# Mutating a minibinder against a cupin type-2 domain-containing protein

The starting design was a helical minibinder of 91 residues, lying across strands and loops of its target, a cupin type-2 domain-containing protein.

Target sequence: MSTRNAALFGTVVHWDELPVTQVRPGVRRRVYATDEVMICHHELEVGMTLNPHRHEDFDQLVHIAEGRANYYVDGVAHDMRAGSFLLVPRGSEHYVEPTETPCVNIDFFVPPRADLLP

Starting binder sequence: MLTKAEQIVKNYREIAKLYEEGKDLELAEKELKKFYKQMLDIFPDTFSKETLEKLYQQIKDRGDAQTFKAVFYYAVFIAGRKDIFQLALSN

The predicted pose of the binder on its target:
């Protein structure tokens, strides 16, 4: 597999320099992808539509960089604040409900999510 | 003579290979325990011992390469260790 985002290799990257996608109202995503790991930066608004979902192909590490959120894994709420992290196993239903804004959720995927690659 | 960052990445790759092959998980866990202690020395101000122990236990419970790699990249990313992050991506 060839290296993805090779132009970003060896350089300082700022989140505000990466393209932003409004995934849905209240959810703005930026993607940093390499051949081994994908890192997604999400800005979340209180009142955003909740999106329960699951991934069968990878585990996901969730980090709250700013604000506060309830993070649900298989129906169990985890109160997360700046500095909190949680490992979500593949196959587990999960979603985030921000409770304090600004709320920034950073996700780590190995392997990179194919559905988010250009 | 390897730099500290180069040694960390070498150890990361060896452990990832052990988990990918899946043939000797006992050895993988032994090397993971040594690596966990090495990470404590590298990131003394970023992660508490308790936090790194939780990450270590998550890798041990899953016993696979994807979990190990995700935790590694998370830890070096949060610690701001761009040098280790970039070396790990190089081949």
């Amino acid at each position: 597999m060839s290296t993805r985002n090779a132009a970003l290799f060896g350089t300082v990257v700022h989140w505000d320099e990466l393209p932003v996608t409004q995934v849905r109202p209240g959810v703005r995503r930026r993607v940093y992808a390499t051949d081994e790991v994908m890192i997604c930066h999400h800005e979340l608004e209180v009142g955003m539509t909740l999106n329960p979902h699951r991934h069968e192909d990878f585990d996901q590490l969730v980090h709250i960089a700013e604000g506060r959120a309830n993070y649900y894994v298989d129906g169990v709420a985890h109160d997360m604040r700046a500095g909190s992290f949680l490992l979500v196993p593949r196959g587990s239903e999960h979603y985030v409900e921000p409770t304090e804004t600004p709320c920034v959720n950073i996700d780590f995927f190995v392997p990179p999510r194919a559905d988010l690659l250009p | 003579m390897l730099t500290k960052a180069e040694q960390i990445v070498k150890n990361y790759r060896e452990i990832a290979k052990l988990y990918e092959e899946g043939k000797d998980l006992e050895l993988a866990e032994k090397e993971l325990k040594k690596f966990y202690k090495q990470m404590l020395d590298i990131f003394p101000d970023t992660f508490s011992k308790e936090t790194l122990e939780k990450l270590y236990q998550q890798i041990k419970d899953r016993g696979d390469a994807q979990t190990f790699k995700a935790v590694f990249y998370y830890a070096v990313f949060i610690a701001g260790r761009k040098d280790i992050f970039q070396l790990a991506l190089s081949n």

The binder's helix 4 ran along target residues including Leu61, His63, Phe108 and Val110. Helix 3 lay against target Phe85 and Leu87, while helix 5 reached target Thr34, Glu36 and Ile39. All structures and binding effects described here were computed, not measured. Each candidate was made from the running best and compared with it.

## Gln58Leu

Binder Gln58, in helix 3, rested against target Leu87. With leucine in its place, predicted binding was improved, and this candidate became the running best. Leu58 kept the contact, and binder Arg62 now touched the same target leucine. A nonpolar side chain probably suited this greasy neighbour better than an amide did.

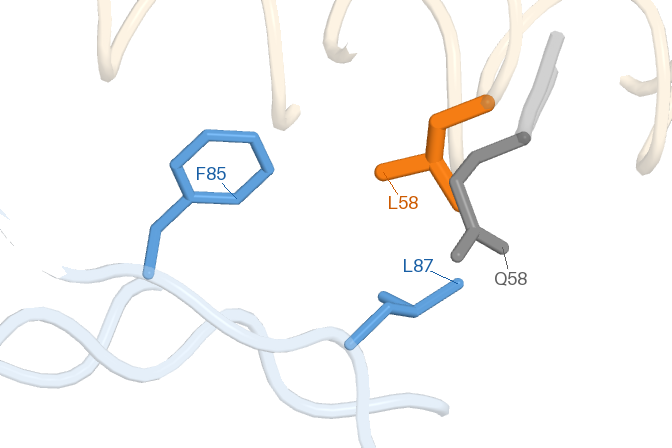
Gln58Leu beside target Phe85 and Leu87, with the old side chain gray, the new one orange and target residues blue. Throughout, dashed lines are the polar contacts of just the one model drawn; the text counts only contacts that most of the models share.

## Tyr74Lys

Binder Tyr74, in helix 4, contacted target Leu61, His63, Phe85 and Phe108 and hydrogen-bonded to His63. Predicted affinity fell sharply with lysine. The binder could no longer be placed reliably, probably because a flexible, charged chain had replaced a ring in largely hydrophobic surroundings.

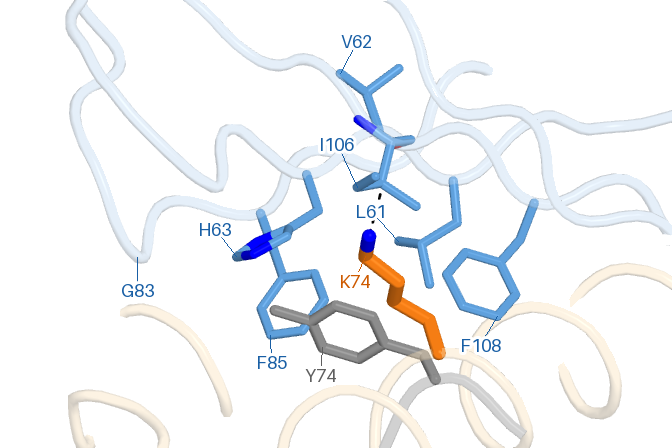
Tyr74Lys among target Leu61, His63, Phe85 and Phe108.

## Lys69Arg + Phe77Gln

In helix 4, binder Lys69 touched target Val110, and binder Phe77 sat against target Trp15, Ile39 and Phe108. The pair of mutations was predicted to be very harmful, leaving no dependable model of the complex. A polar amide in that hydrophobic patch was a plausible cause, although the arginine may have contributed.

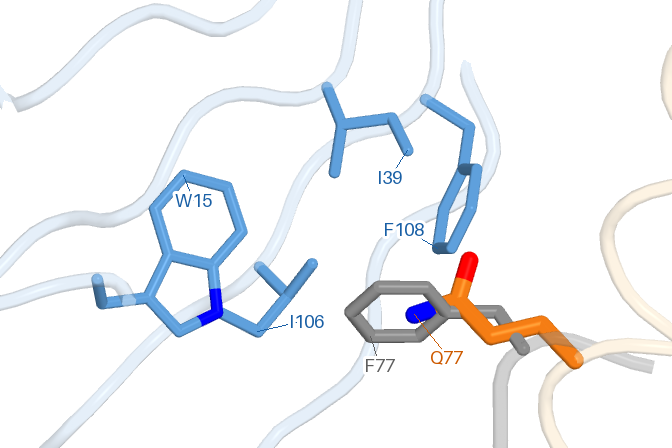
Phe77Gln with target Trp15, Ile39, Ile106 and Phe108.

## Tyr73Phe + Ile78Lys

Binder Tyr73 lay against target Glu36 and Val37, and binder Ile78, further along helix 4, met target His63. Changing both greatly reduced predicted binding, and the binder's position became uncertain. Removing the hydroxyl near the glutamate or bringing a charge up to the histidine could each have been costly.

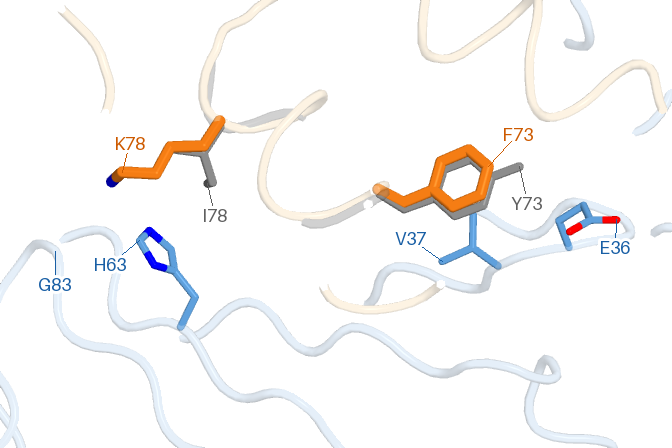
Tyr73Phe + Ile78Lys overlaid on the earlier design's pose, with target Glu36, Val37 and His63.

## Thr51Met + Phe85Ile

Binder Thr51, in helix 3, touched target Phe85. The binder's own Phe85, in helix 5, touched target Tyr32 and Ile39. The modelled interface deteriorated markedly. Met51 kept its contact, but Ile85 had no lasting partner, and a new hydrogen bond from binder Gln86 to the backbone of target Thr11 did not compensate. Isoleucine may have lacked the ring's reach, though neither mutation was tested alone.

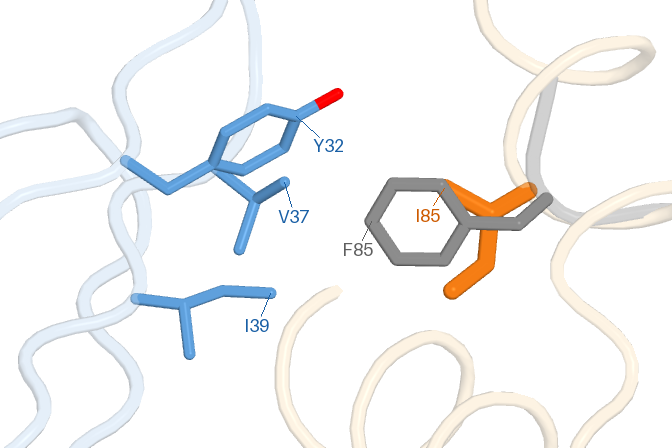
Binder Phe85Ile near target Tyr32, Val37 and Ile39.

## Lys82Ala

Binder Lys82, in helix 5, only grazed target Val12. Alanine here lowered predicted affinity. It made no persistent contact with the target, and binder Phe85 lost touch with target Tyr32, suggesting that the lysine had helped to seat this helix.

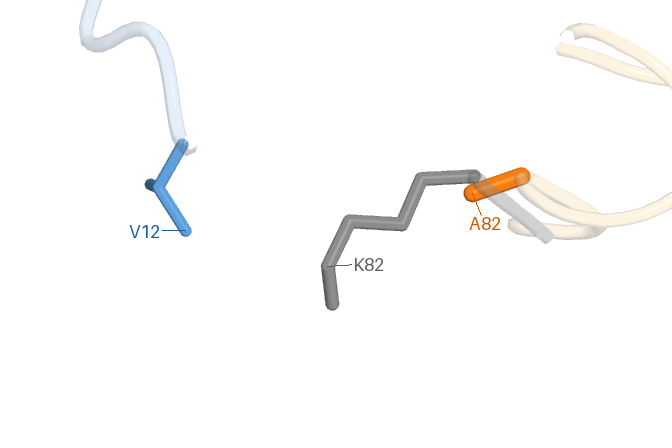
Lys82Ala near target Val12.

## Ala70Tyr

Binder Ala70, in helix 4, faced target Val110. Predicted binding was severely reduced by tyrosine, and no trustworthy arrangement of the two proteins emerged. The long, rigid aromatic side chain probably did not fit the available space.

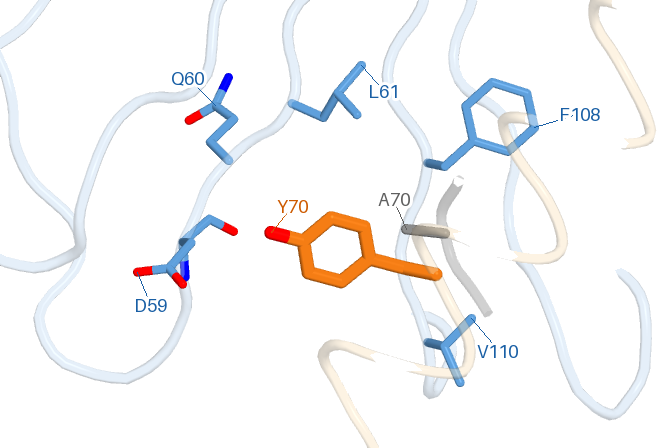
Ala70Tyr with target Asp59, Gln60, Leu61, Phe108 and Val110.

## Leu55Ala

Binder Leu55, in helix 3, leaned on target Phe85. Shortening it was predicted to be harmful. Alanine only just reached the ring, so the likely cost was lost hydrophobic contact.

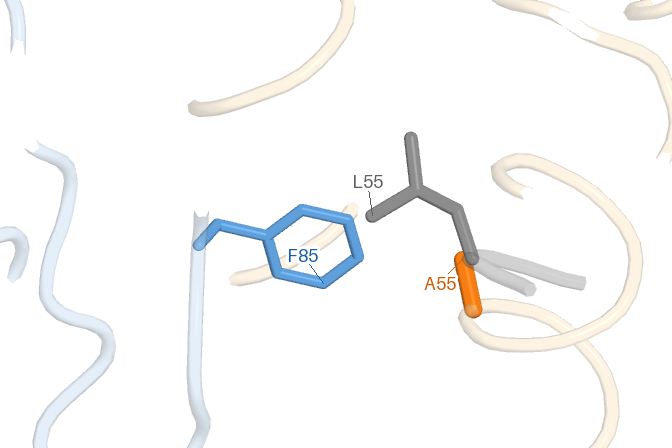
Leu55Ala beside target Phe85.

## Phe77Leu

This time binder Phe77, the partner of target Trp15, Ile39 and Phe108, was mutated alone. Predicted affinity fell steeply, and the binder had no well-defined placement. Since leucine is also nonpolar, the site appeared to need the size or flat shape of the ring as well as its hydrophobicity.

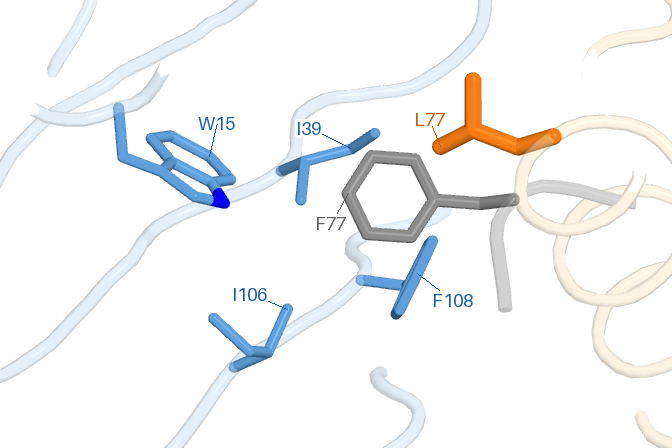
Phe77Leu with target Trp15, Ile39, Ile106 and Phe108.

## Tyr74Phe

This mutation removed the hydroxyl from binder Tyr74, which hydrogen-bonded to target His63. Predicted binding was reduced, though less than with lysine. The ring still met target Leu61, Phe85 and Phe108 but no longer touched His63. Other contacts shifted, with binder Leu55 moving from target Phe85 to Leu87. The ring thus seemed to anchor the binder, with the hydroxyl adding a useful polar link.

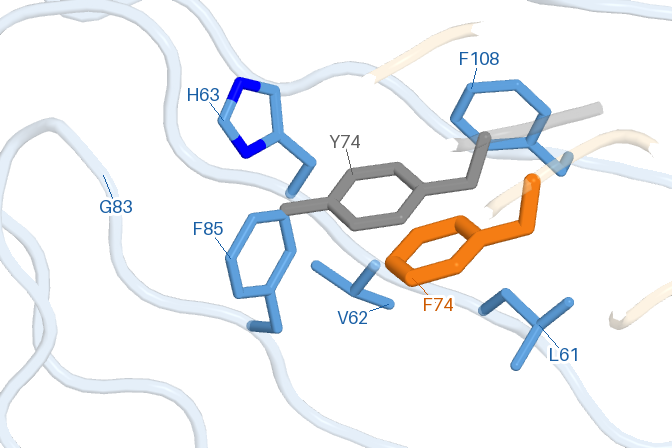
Tyr74Phe among target Leu61, His63, Phe85 and Phe108.

## Leu58Glu

Binder Leu58, carried forward from the first candidate, touched target Leu87. With glutamate, the modelled interface deteriorated badly. Glu58 still reached the target leucine, but binder Arg62 no longer did. Leucine, glutamine and glutamate ranked in that order here, consistent with a growing penalty for polarity and charge against a nonpolar surface.

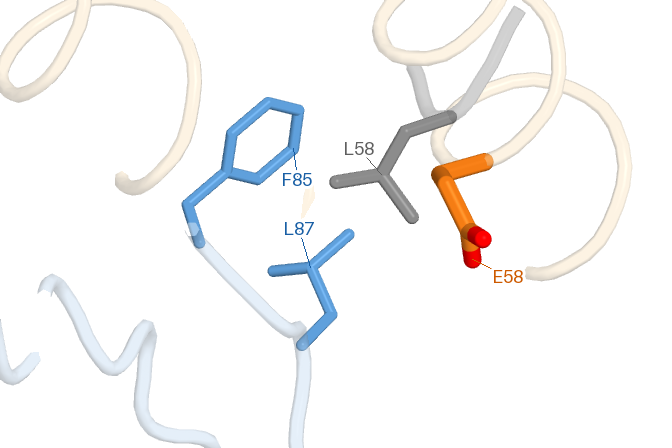
Leu58Glu beside target Phe85 and Leu87.

## Arg62Lys + Ile78Leu

Binder Arg62, in helix 3, formed a salt bridge with target Asp59, touched Leu87 and lay near the like-charged Arg90. Binder Ile78 met target His63. These chemically conservative mutations caused a large fall in predicted affinity. Both new residues kept the old contacts. Elsewhere, binder Thr51 lost target Phe85, binder Leu58 gained it, and binder Phe77 reached target Ile106. These shifts did not explain so large an effect.

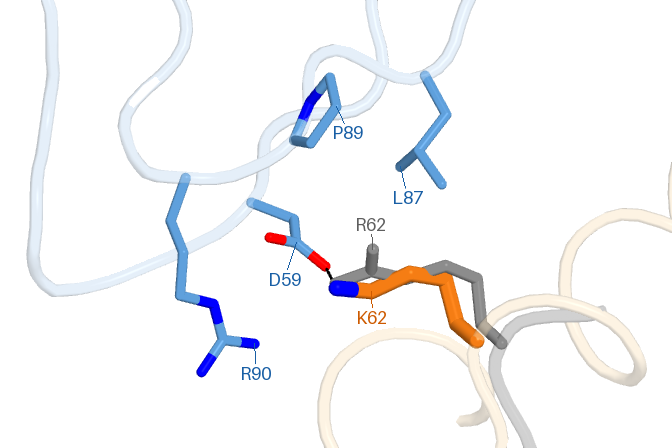
Arg62Lys with target Asp59, Leu87, Pro89 and Arg90.

## Lys69Leu

Binder Lys69 lay against target Val110. Leucine was predicted to be highly harmful, and the complex could not be modelled with confidence. The valine contact alone did not account for this. Lysine's charge may have been useful near target Glu36, although no salt bridge had been seen.

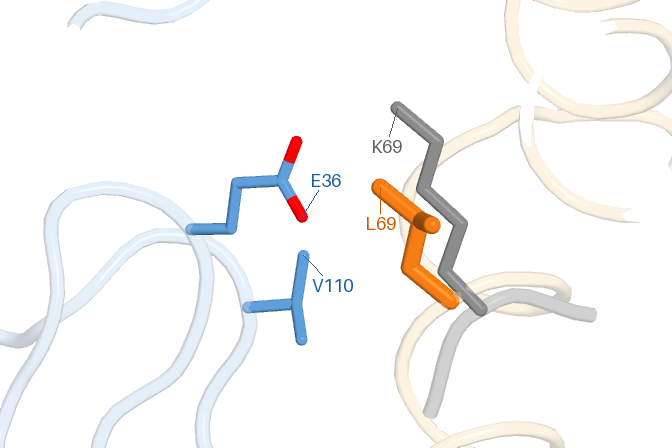
Lys69Leu with target Glu36 and Val110.

## Lys69His + Phe77Asn

Binder Lys69, beside target Val110, was changed together with binder Phe77, beside target Trp15, Ile39 and Phe108. Predicted binding dropped drastically, and the binder found no reliable position. Each site had already proved sensitive on its own, so either mutation could have been responsible.

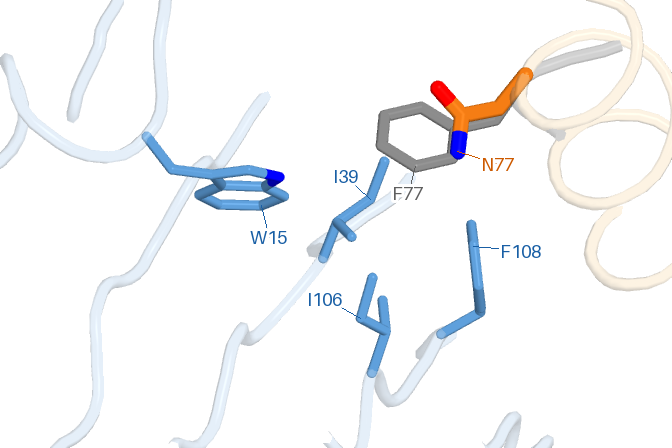
Phe77Asn overlaid on the earlier design's pose, with target Trp15, Ile39, Ile106 and Phe108.

## Asp64Ser + Ala70Leu

Binder Asp64, in the loop before helix 4, sat near the like-charged target Asp59, while binder Ala70 touched only target Val110. The modelled interface improved, and this candidate became the running best, retaining Leu58.

Ser64 made no regular target contact. Leu70 reached target Asp59, Gln60, Phe108 and Phe109 as well as Val110. Binder Gln66 let go of target Pro111 and gained hydrogen bonds to the backbone of target Asp59 and Val110. Leucine probably filled space that alanine left empty and tyrosine overcrowded, while serine may have relieved repulsion. Their separate contributions remained unknown.

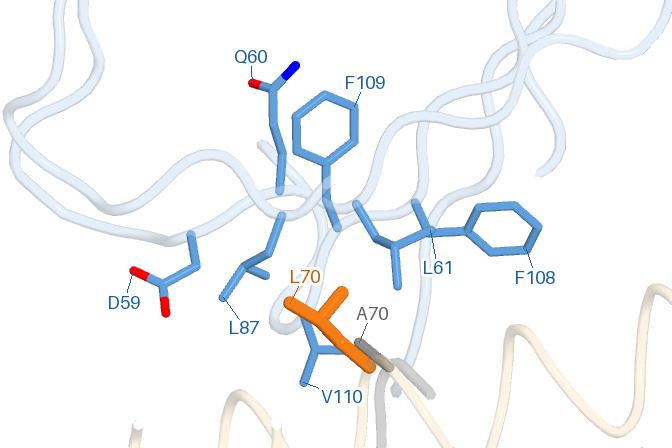
Ala70Leu with target Asp59, Gln60, Phe108, Phe109 and Val110.

## Gln66Asn + Tyr73Met

Binder Gln66, in helix 4, touched target Phe58 and hydrogen-bonded to target Arg90 and the backbone of Asp59 and Val110. Binder Tyr73 hydrogen-bonded to target Glu36 and touched Val37. Predicted affinity fell a long way. Asn66 retained only a contact with target Val110, and Met73 only one with target Val37. Losing the hydrogen bonds was the likely reason, as asparagine is shorter than glutamine and methionine has no hydroxyl.

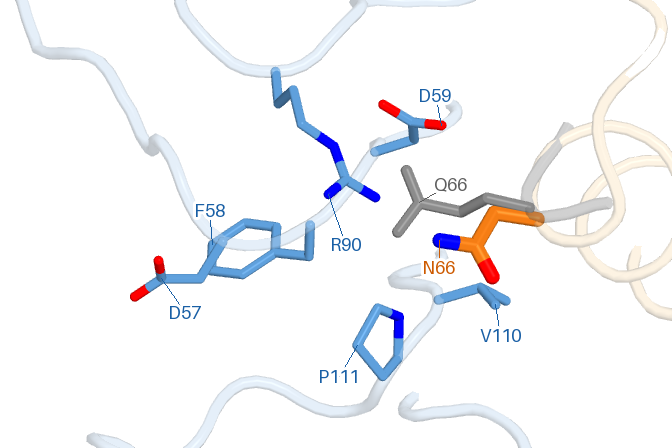
Gln66Asn with target Phe58, Asp59, Arg90 and Val110.

## Ile78Phe + Phe85Tyr

Binder Ile78 touched target His63, and binder Phe85 sat against target Tyr32, Val37 and Ile39. Enlarging both strongly reduced predicted binding. Phe78 added a contact with target Phe108, but Tyr85 had no stable hold on the target. Its hydroxyl may have suited the nonpolar patch poorly, or the bulkier Phe78 may have displaced it.

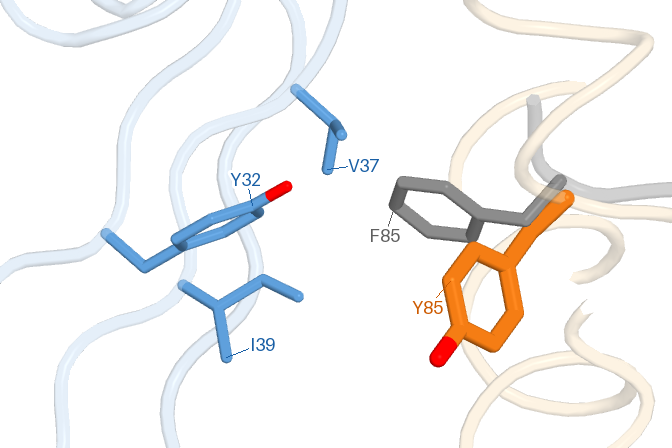
Binder Phe85Tyr near target Tyr32, Val37 and Ile39.

## Thr51Phe + Arg62Tyr

Binder Thr51 touched target Phe85, while binder Arg62 paired with target Asp59 and touched Leu87. The modelled interface deteriorated. Phe51 kept its partner, and Tyr62 met target Leu87 and Pro89, but the salt bridge was gone. Binder Gln66 also lost its hydrogen bonds to the target backbone, and binder Phe85 lost target Tyr32. These losses probably outweighed the added nonpolar contact.

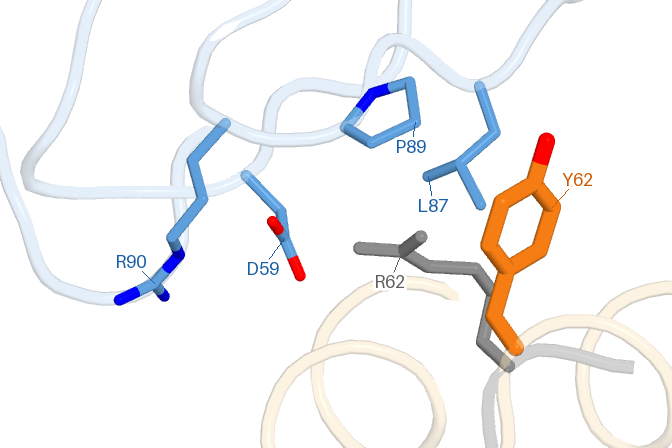
Arg62Tyr with target Asp59, Leu87, Pro89 and Arg90.

## The final design

The best design overall carried Gln58Leu + Asp64Ser + Ala70Leu. Its predicted binding was greatly improved over the start, and its interface was modelled with confidence.

Final binder sequence: MLTKAEQIVKNYREIAKLYEEGKDLELAEKELKKFYKQMLDIFPDTFSKETLEKLYQLIKDRGSAQTFKLVFYYAVFIAGRKDIFQLALSN

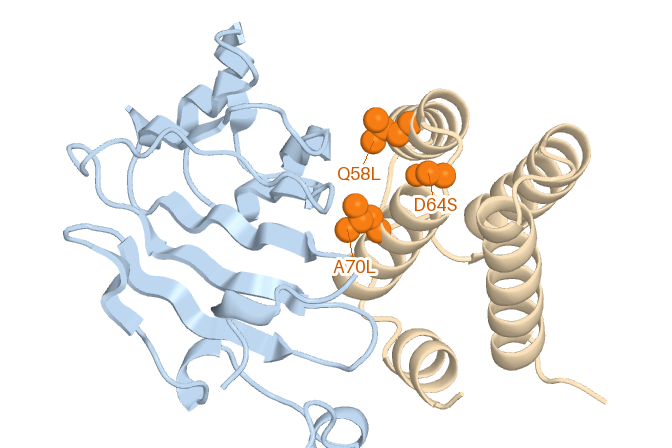
The final complex, with the target pale blue, the binder pale orange and side chains that differ from the start as orange spheres.

## What this target wants from a binder

The predictions favored an interface built on helix 4, with aromatic side chains against the target's hydrophobic strands. Binder position 74 did best with tyrosine, covering target Leu61, Phe85 and Phe108 and hydrogen-bonding to His63. Position 77 called for phenylalanine against target Ile39 and Phe108. Around these, leucines were favored at binder positions 55 and 58, facing target Phe85 and Leu87, and at 70, where leucine was tested only alongside Ser64.

At the margins, the predictions favored keeping binder Lys69 and Lys82. Evidence from paired mutations also supported binder Arg62 opposite target Asp59, Gln66 for its backbone hydrogen bonds, Tyr73 beside target Glu36, and the nonpolar Ile78 and Phe85.

The changes to avoid, by these predictions, were charge at binder positions 58 and 74, smaller side chains at 55 and 77, and a bulky ring at 70. Even chemically similar replacements often lowered predicted affinity, suggesting that side-chain shape mattered as much as chemical class.